The target is a bacterial heterodisulfide reductase subunit A-like protein.

Target sequence: MAEQTLPRFIQCMCRGDCPGFTQLNVWSLVNYVRNELDVEYTIVHPQLCVDDGDRFWQDLAKPGLTYVVGGCDPKMQRKMYKDAMAAVGADFDQQVVALDLRNMPTEEAMQKVAAALEKLSSSTS

Starting binder sequence: GKKIKIKPIKAKKGYKEAFDYIFDELEKQGIIVDKNKSSVLLKKMKDYDLLIMMFRDINDNKYVLRFIELKDGRLIFLN

Co-folded model of the target and the binder:
């Protein structure tokens, strides 16, 4: 019997002062995702690429779960998060769907997250 | 350590006002939150929402505060 687990959505605020997020209302996005899309939970973190980001991943990450992460460039996300995840037995490449949500309004970010989640749901069939 | 007390919060219009109140109450109780080391988990449940604040203060002490949000819009502190 295969148990289905829901992906988790994590949104980075990039300290709240990144020019790439001036069009994005993070709380509107997070409320949309948790209320309208199928996720286990949503998390807002102020900046995943610094020291607290490492401890965040080490506390949160578990093998076998899927994380959809809204933030900056996916290659940068991988560079910044992979080692902290590996320290607890998780694997960025297998477990993270990294989304670049910079330079877009909230509604566009909502559509991008919804599309990523739809793709994940379809790939299990 | 400190015993945190937070009275029920009427946050009908969203979480922004509730977060502002919680941060103010923590400061009144001597806890200065390092906002750069904070995160908020939100989970929709059948009959309520679960809200978990995970943060550090300016001295790097770790805190986990747990709330439920009732259908009438009140946040109830569980710790």

All structures and binding outcomes here are computed predictions, not measurements.

The binder bearing F19M, L42N and K43I is predicted to fall far below the starting design, our first baseline. The original Phe19 packs on target Trp27, Leu42 lies against target Arg34 and pairs backbones with Thr42, and Lys43 forms a salt bridge with target Glu40. The variant has no reliable pose, so the damage cannot be traced to one mutation.

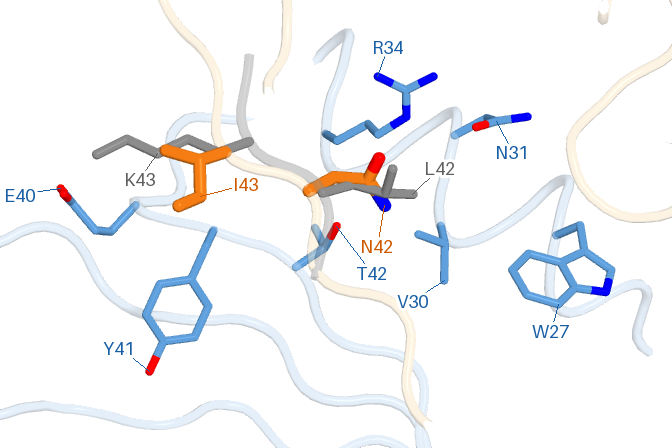
L42N and K43I near target Arg34, Glu40 and Thr42, with old side chains gray, new ones orange and target residues blue. Only one of the repeated predictions is pictured each time, with dashes for its possible hydrogen bonds; the text counts only contacts that most of the models share.

According to the prediction, the F19Y, L42N and D49N variant binds worse than the baseline. Tyr19 still meets target Trp27, and Asn42 keeps the backbone pairing while hydrogen bonding to target Arg34. Neutral Asn49, however, gives up the salt bridge to that arginine, and binder Val40 leaves Trp27 as Lys16 reaches it. The new contacts apparently do not cover the losses.

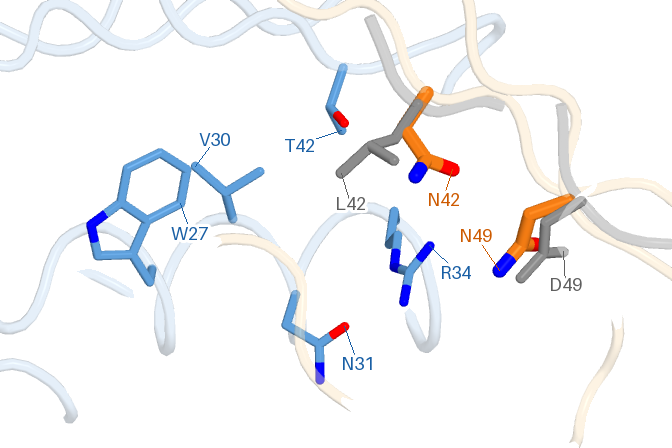
L42N and D49N beside target Arg34 and Thr42.

Predicted affinity following Y15H, K43R and R56Y turns out far lower. In the baseline, Tyr15 hydrogen bonds to target Arg34, while Lys43 and Arg56 form salt bridges with target Glu40 and Asp52. No dependable pose emerges to show which replacement is at fault.

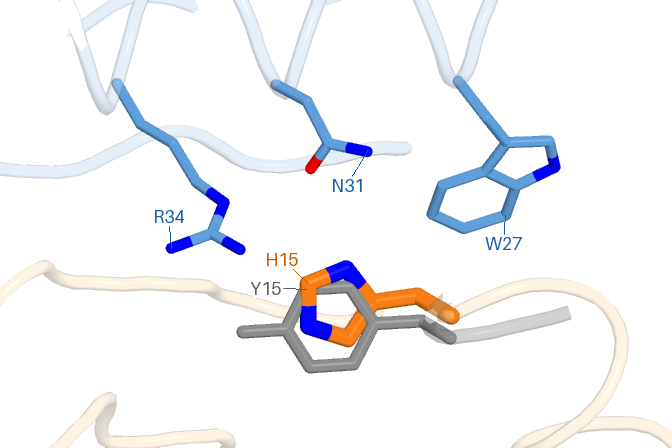
Y15H with target Trp27, Asn31 and Arg34.

The binder bearing L41F, L42F and K44L underperforms the baseline in the model. It docks differently: Phe41 moves off target Tyr41 toward His45 and Phe56, and Phe42 pairs with the backbone of target Val44. Leu44 takes over Leu42's place against target Arg34 and Thr42. The binder's first strand has slipped along its partner, seemingly into a poorer register.

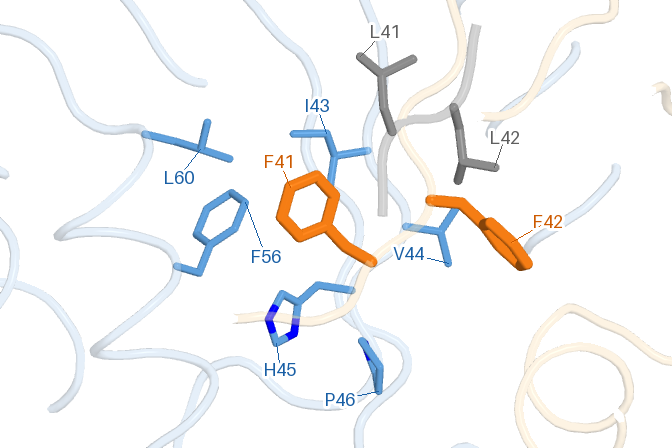
L41F and L42F near target Ile43, Val44, His45 and Phe56, with the old binder laid onto the new pose.

The S38W and L70D variant is predicted to bind better and becomes the baseline. Ser38 only grazes the target, whereas the broad ring of Trp38 covers target Met13 and Pro46, and neighboring Ser39 gains contact with target Phe56. Position 70 makes no lasting contact either way. New nonpolar burial is the likely benefit, though the mutations are not tested apart.

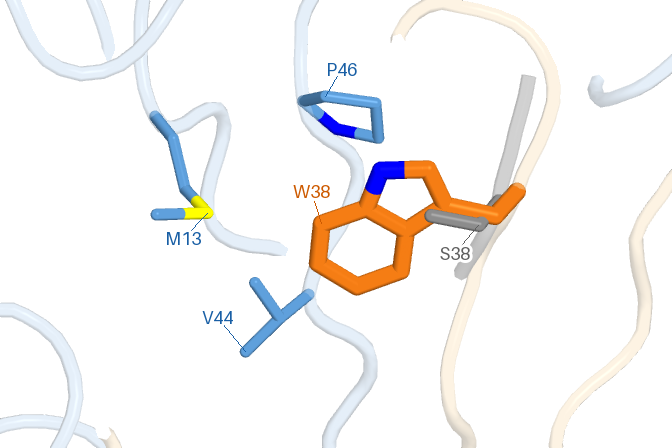
S38W with target Met13, Val44 and Pro46.

Computed affinity following L41R, L42Q and R56I drops sharply, and the pose becomes uncertain. Leu41 had rested on target Tyr41 and Ile43, Leu42 on Arg34, and Arg56 on Arg55. Putting charged and polar groups in place of both strand leucines may spoil the packing, but the loss of Arg56 could matter too.

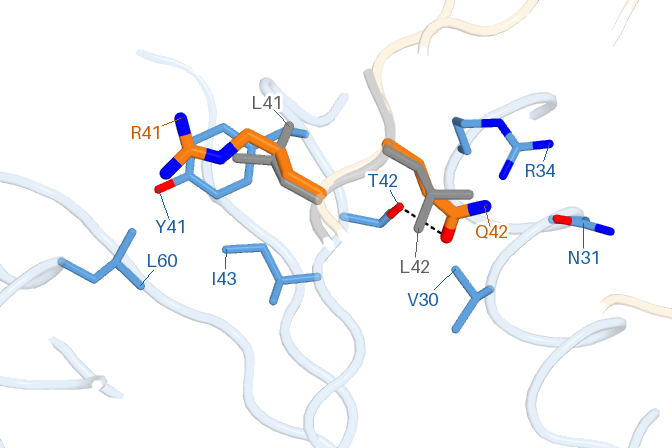
L41R and L42Q near target Arg34, Tyr41, Thr42 and Ile43.

The binder bearing K43E and R56Y is predicted to do far worse than the baseline. Glu43 turns the salt bridge with target Glu40 into a meeting of negative charges, a plausible cause. Tyr56 still packs on target Arg55 and removes a like-charge pairing there, but any relief is insufficient.

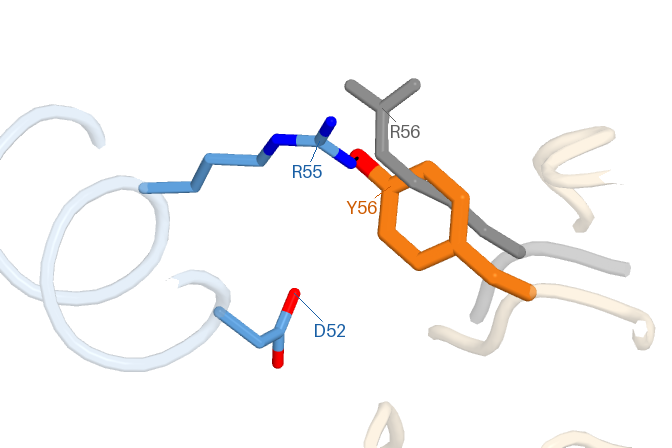
R56Y with target Asp52 and Arg55.

According to the prediction, the K35N and L41T variant binds about as well as the baseline, which is retained. Asn35, like the lysine, only brushes the target. Thr41 still packs on target Tyr41 and Ile43, although binder Ser39 loses target His45. Position 41 appears to tolerate a smaller, uncharged side chain.

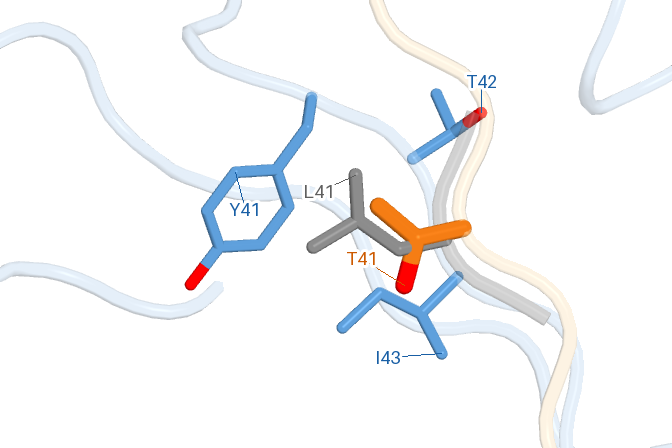
L41T with target Tyr41, Thr42 and Ile43.

Modelled affinity following Y15M and K35R turns out higher, and both mutations carry forward. Met15 keeps the tyrosine's packing on target Trp27 but drops its hydrogen bond to Arg34, which thus seems dispensable. Binder position 35, previously marginal, gains a hydrogen bond with target Arg15 involving the backbone. Either change could supply the gain.

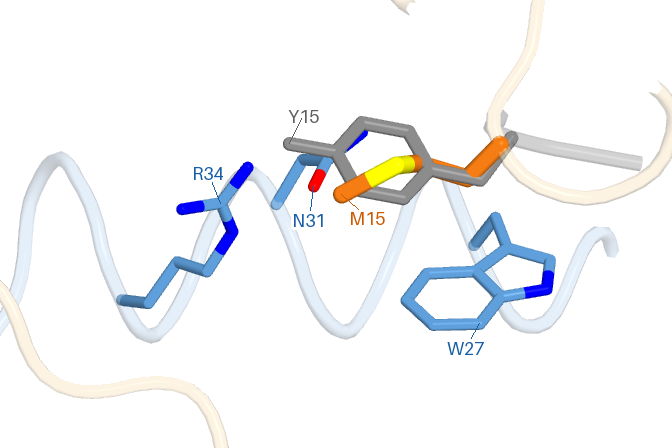
Y15M with target Trp27, Asn31 and Arg34.

The binder bearing R56V and E69F underperforms the baseline in the prediction. Short Val56 hardly reaches target Arg55, and binder Asp60 loses its salt bridge to that residue. Phe69 abandons the glutamate's salt bridge with target Arg34 and finds no stable replacement. Weaker engagement of both arginines probably outweighs the packing gained by binder Lys16 and Trp38.

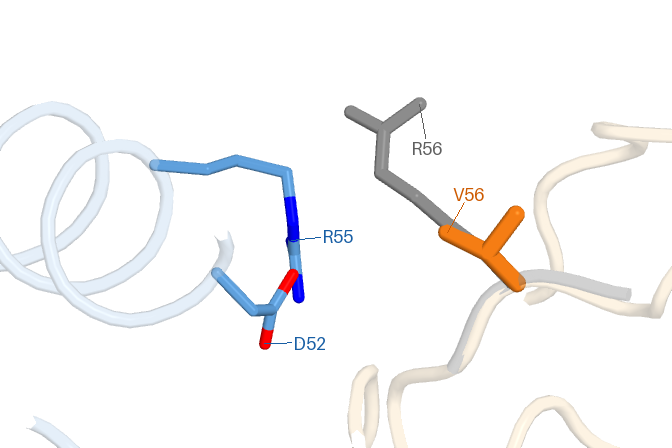
R56V with target Asp52 and Arg55.

The F19I and R35L variant is predicted to bind much like the baseline and is not adopted. Ile19 still packs on target Trp27, suggesting that an aromatic ring is optional there. Leu35 loses the hydrogen bond with target Arg15 at no evident net cost, though other contacts reshuffle and could mask one.

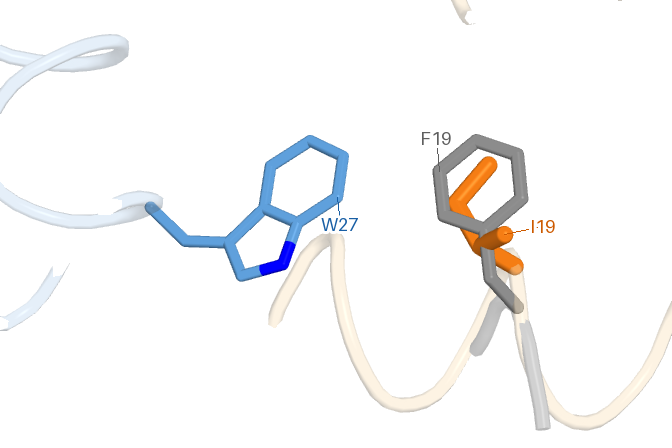
F19I with target Trp27.

Predicted affinity following R35L, L42A and K43R is lower. Leu35 again loses the bond that proved expendable in the previous step, and Arg43 preserves the salt bridge with target Glu40. Ala42 keeps its backbone pairing with target Thr42 but cannot reach Trp27 or Arg34 as leucine does. That lost packing is the likeliest cause, although Arg43 is not cleared.

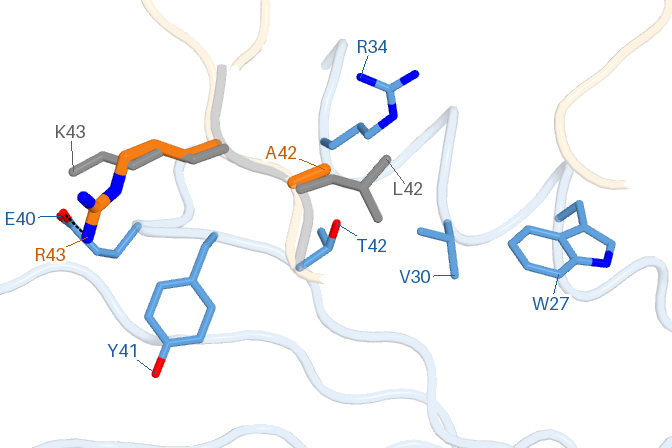
L42A and K43R near target Trp27, Arg34, Glu40 and Thr42.

The binder bearing W38Y and R56Y is modelled as weaker than the baseline. Tyr38 retains target Pro46 and gains a backbone hydrogen bond with His45, but its smaller ring lets go of Met13. Tyr56 packs on target Arg55 and hydrogen bonds to Asp59. The added polar contacts seem not to replace what tryptophan and arginine provide.

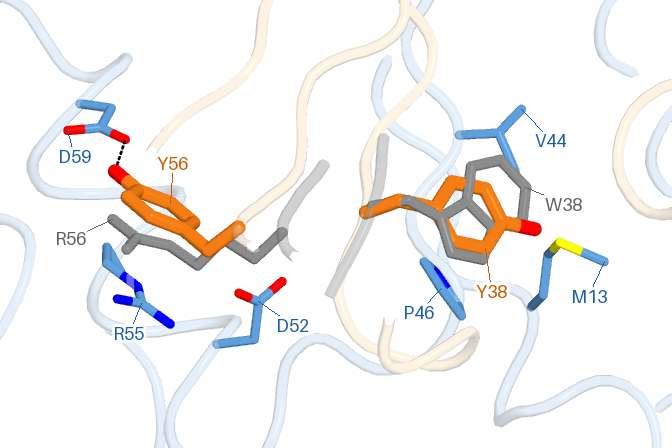
W38Y and R56Y near target Met13, Pro46, Arg55 and Asp59.

According to the prediction, the N36I, L41Y and D49S variant binds better, making it the new baseline. Ile36 only skims the target around Pro46 and Val50, and binder Tyr41 packs on target Tyr41 and Ile43 as leucine did. Binder Trp38 gains target Val44, while Ser49 surrenders the salt bridge with target Arg34. These contacts do not clearly explain the gain, but they suggest that Asp49 is unnecessary.

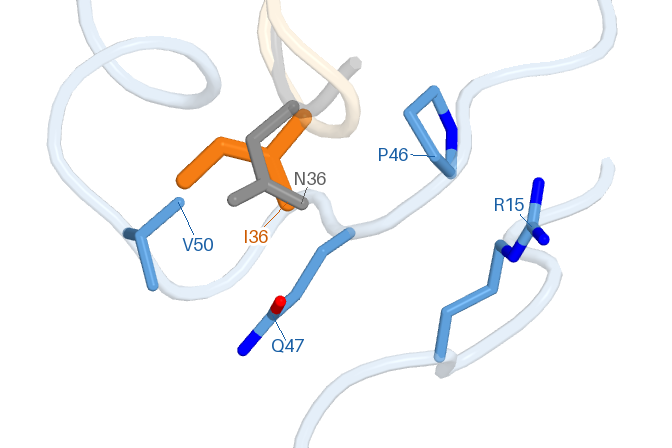
N36I with target Arg15, Pro46, Gln47 and Val50.

Computed affinity following F19V and E69Y is essentially unchanged, so the baseline stands. Val19 maintains contact with target Trp27, which binder Lys16 and Trp38 now also reach as Leu42 leaves it. Tyr69 trades the salt bridge with target Arg34 for packing against it. Unlike Phe69 earlier, it stays engaged, which may be why it is tolerated.

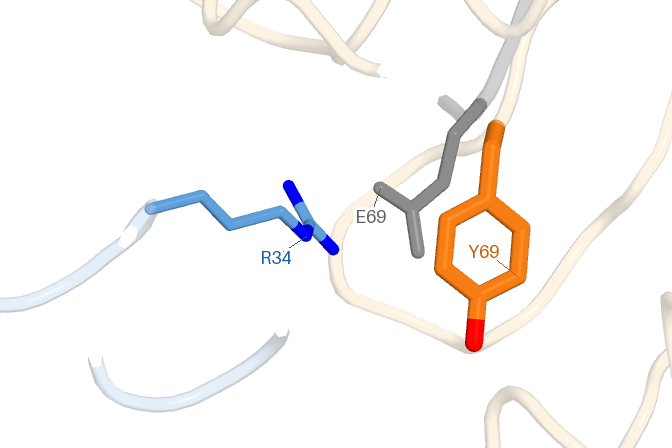
E69Y with target Arg34.

The binder bearing K37R and E69L is predicted to fall far short of the baseline. Arg37 gains a salt bridge with target Asp52 but remains close to the positive Arg55, and Leu69 leaves target Arg34 for Asn31. The pose shifts, pulling binder Val40 and Leu42 off target Trp27 and breaking the salt bridge from Lys43 to target Glu40. This wider disruption probably outweighs the new charge pair.

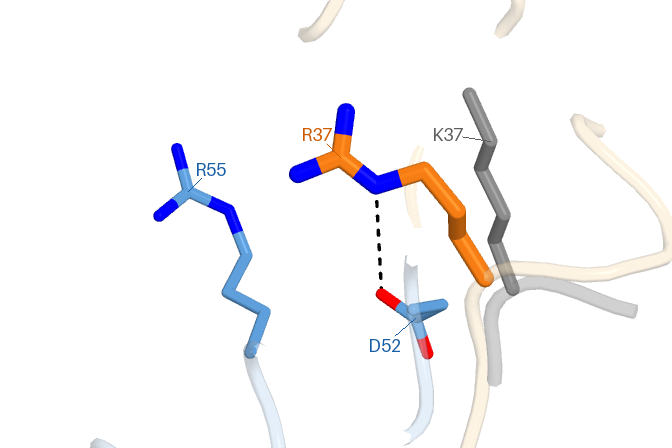
K37R with target Asp52 and Arg55.

The best design carries Y15M, K35R, N36I, S38W, L41Y, D49S and L70D. It is predicted to bind far better than the start, with a confidently modelled interface.

Final binder sequence: GKKIKIKPIKAKKGMKEAFDYIFDELEKQGIIVDRIKWSVYLKKMKDYSLLIMMFRDINDNKYVLRFIEDKDGRLIFLN

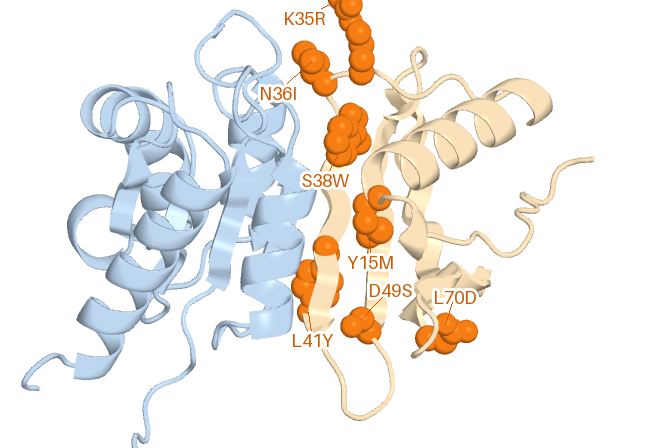
The whole final complex, with the target pale blue, the binder pale orange and side chains that differ from the start as orange spheres.

The predictions favor a binder strand held in register, with Val40 and Leu42 pairing backbones with target Val44 and Thr42. Around it they favor nonpolar packing: Trp38 over target Met13, Val44 and Pro46, and Met15, Phe19, Val40 and Leu42 around target Trp27. Binder position 19 also accepts isoleucine or valine. Position 41 suits an uncharged side chain against target Tyr41 and Ile43, with leucine, threonine and tyrosine all accommodated.

The favored charges are binder Lys43 facing target Glu40, Asp60 facing Arg55, and Glu69 facing Arg34, though tyrosine can substitute at 69. Every variant replacing binder Leu42, Lys43 or Arg56 is predicted to bind worse, albeit always alongside other mutations. Keeping them is prudent, even though Arg56 sits near a like charge. The predictions discourage an acid opposite target Glu40, a side chain at binder position 69 that leaves Arg34, and changes that displace the strand.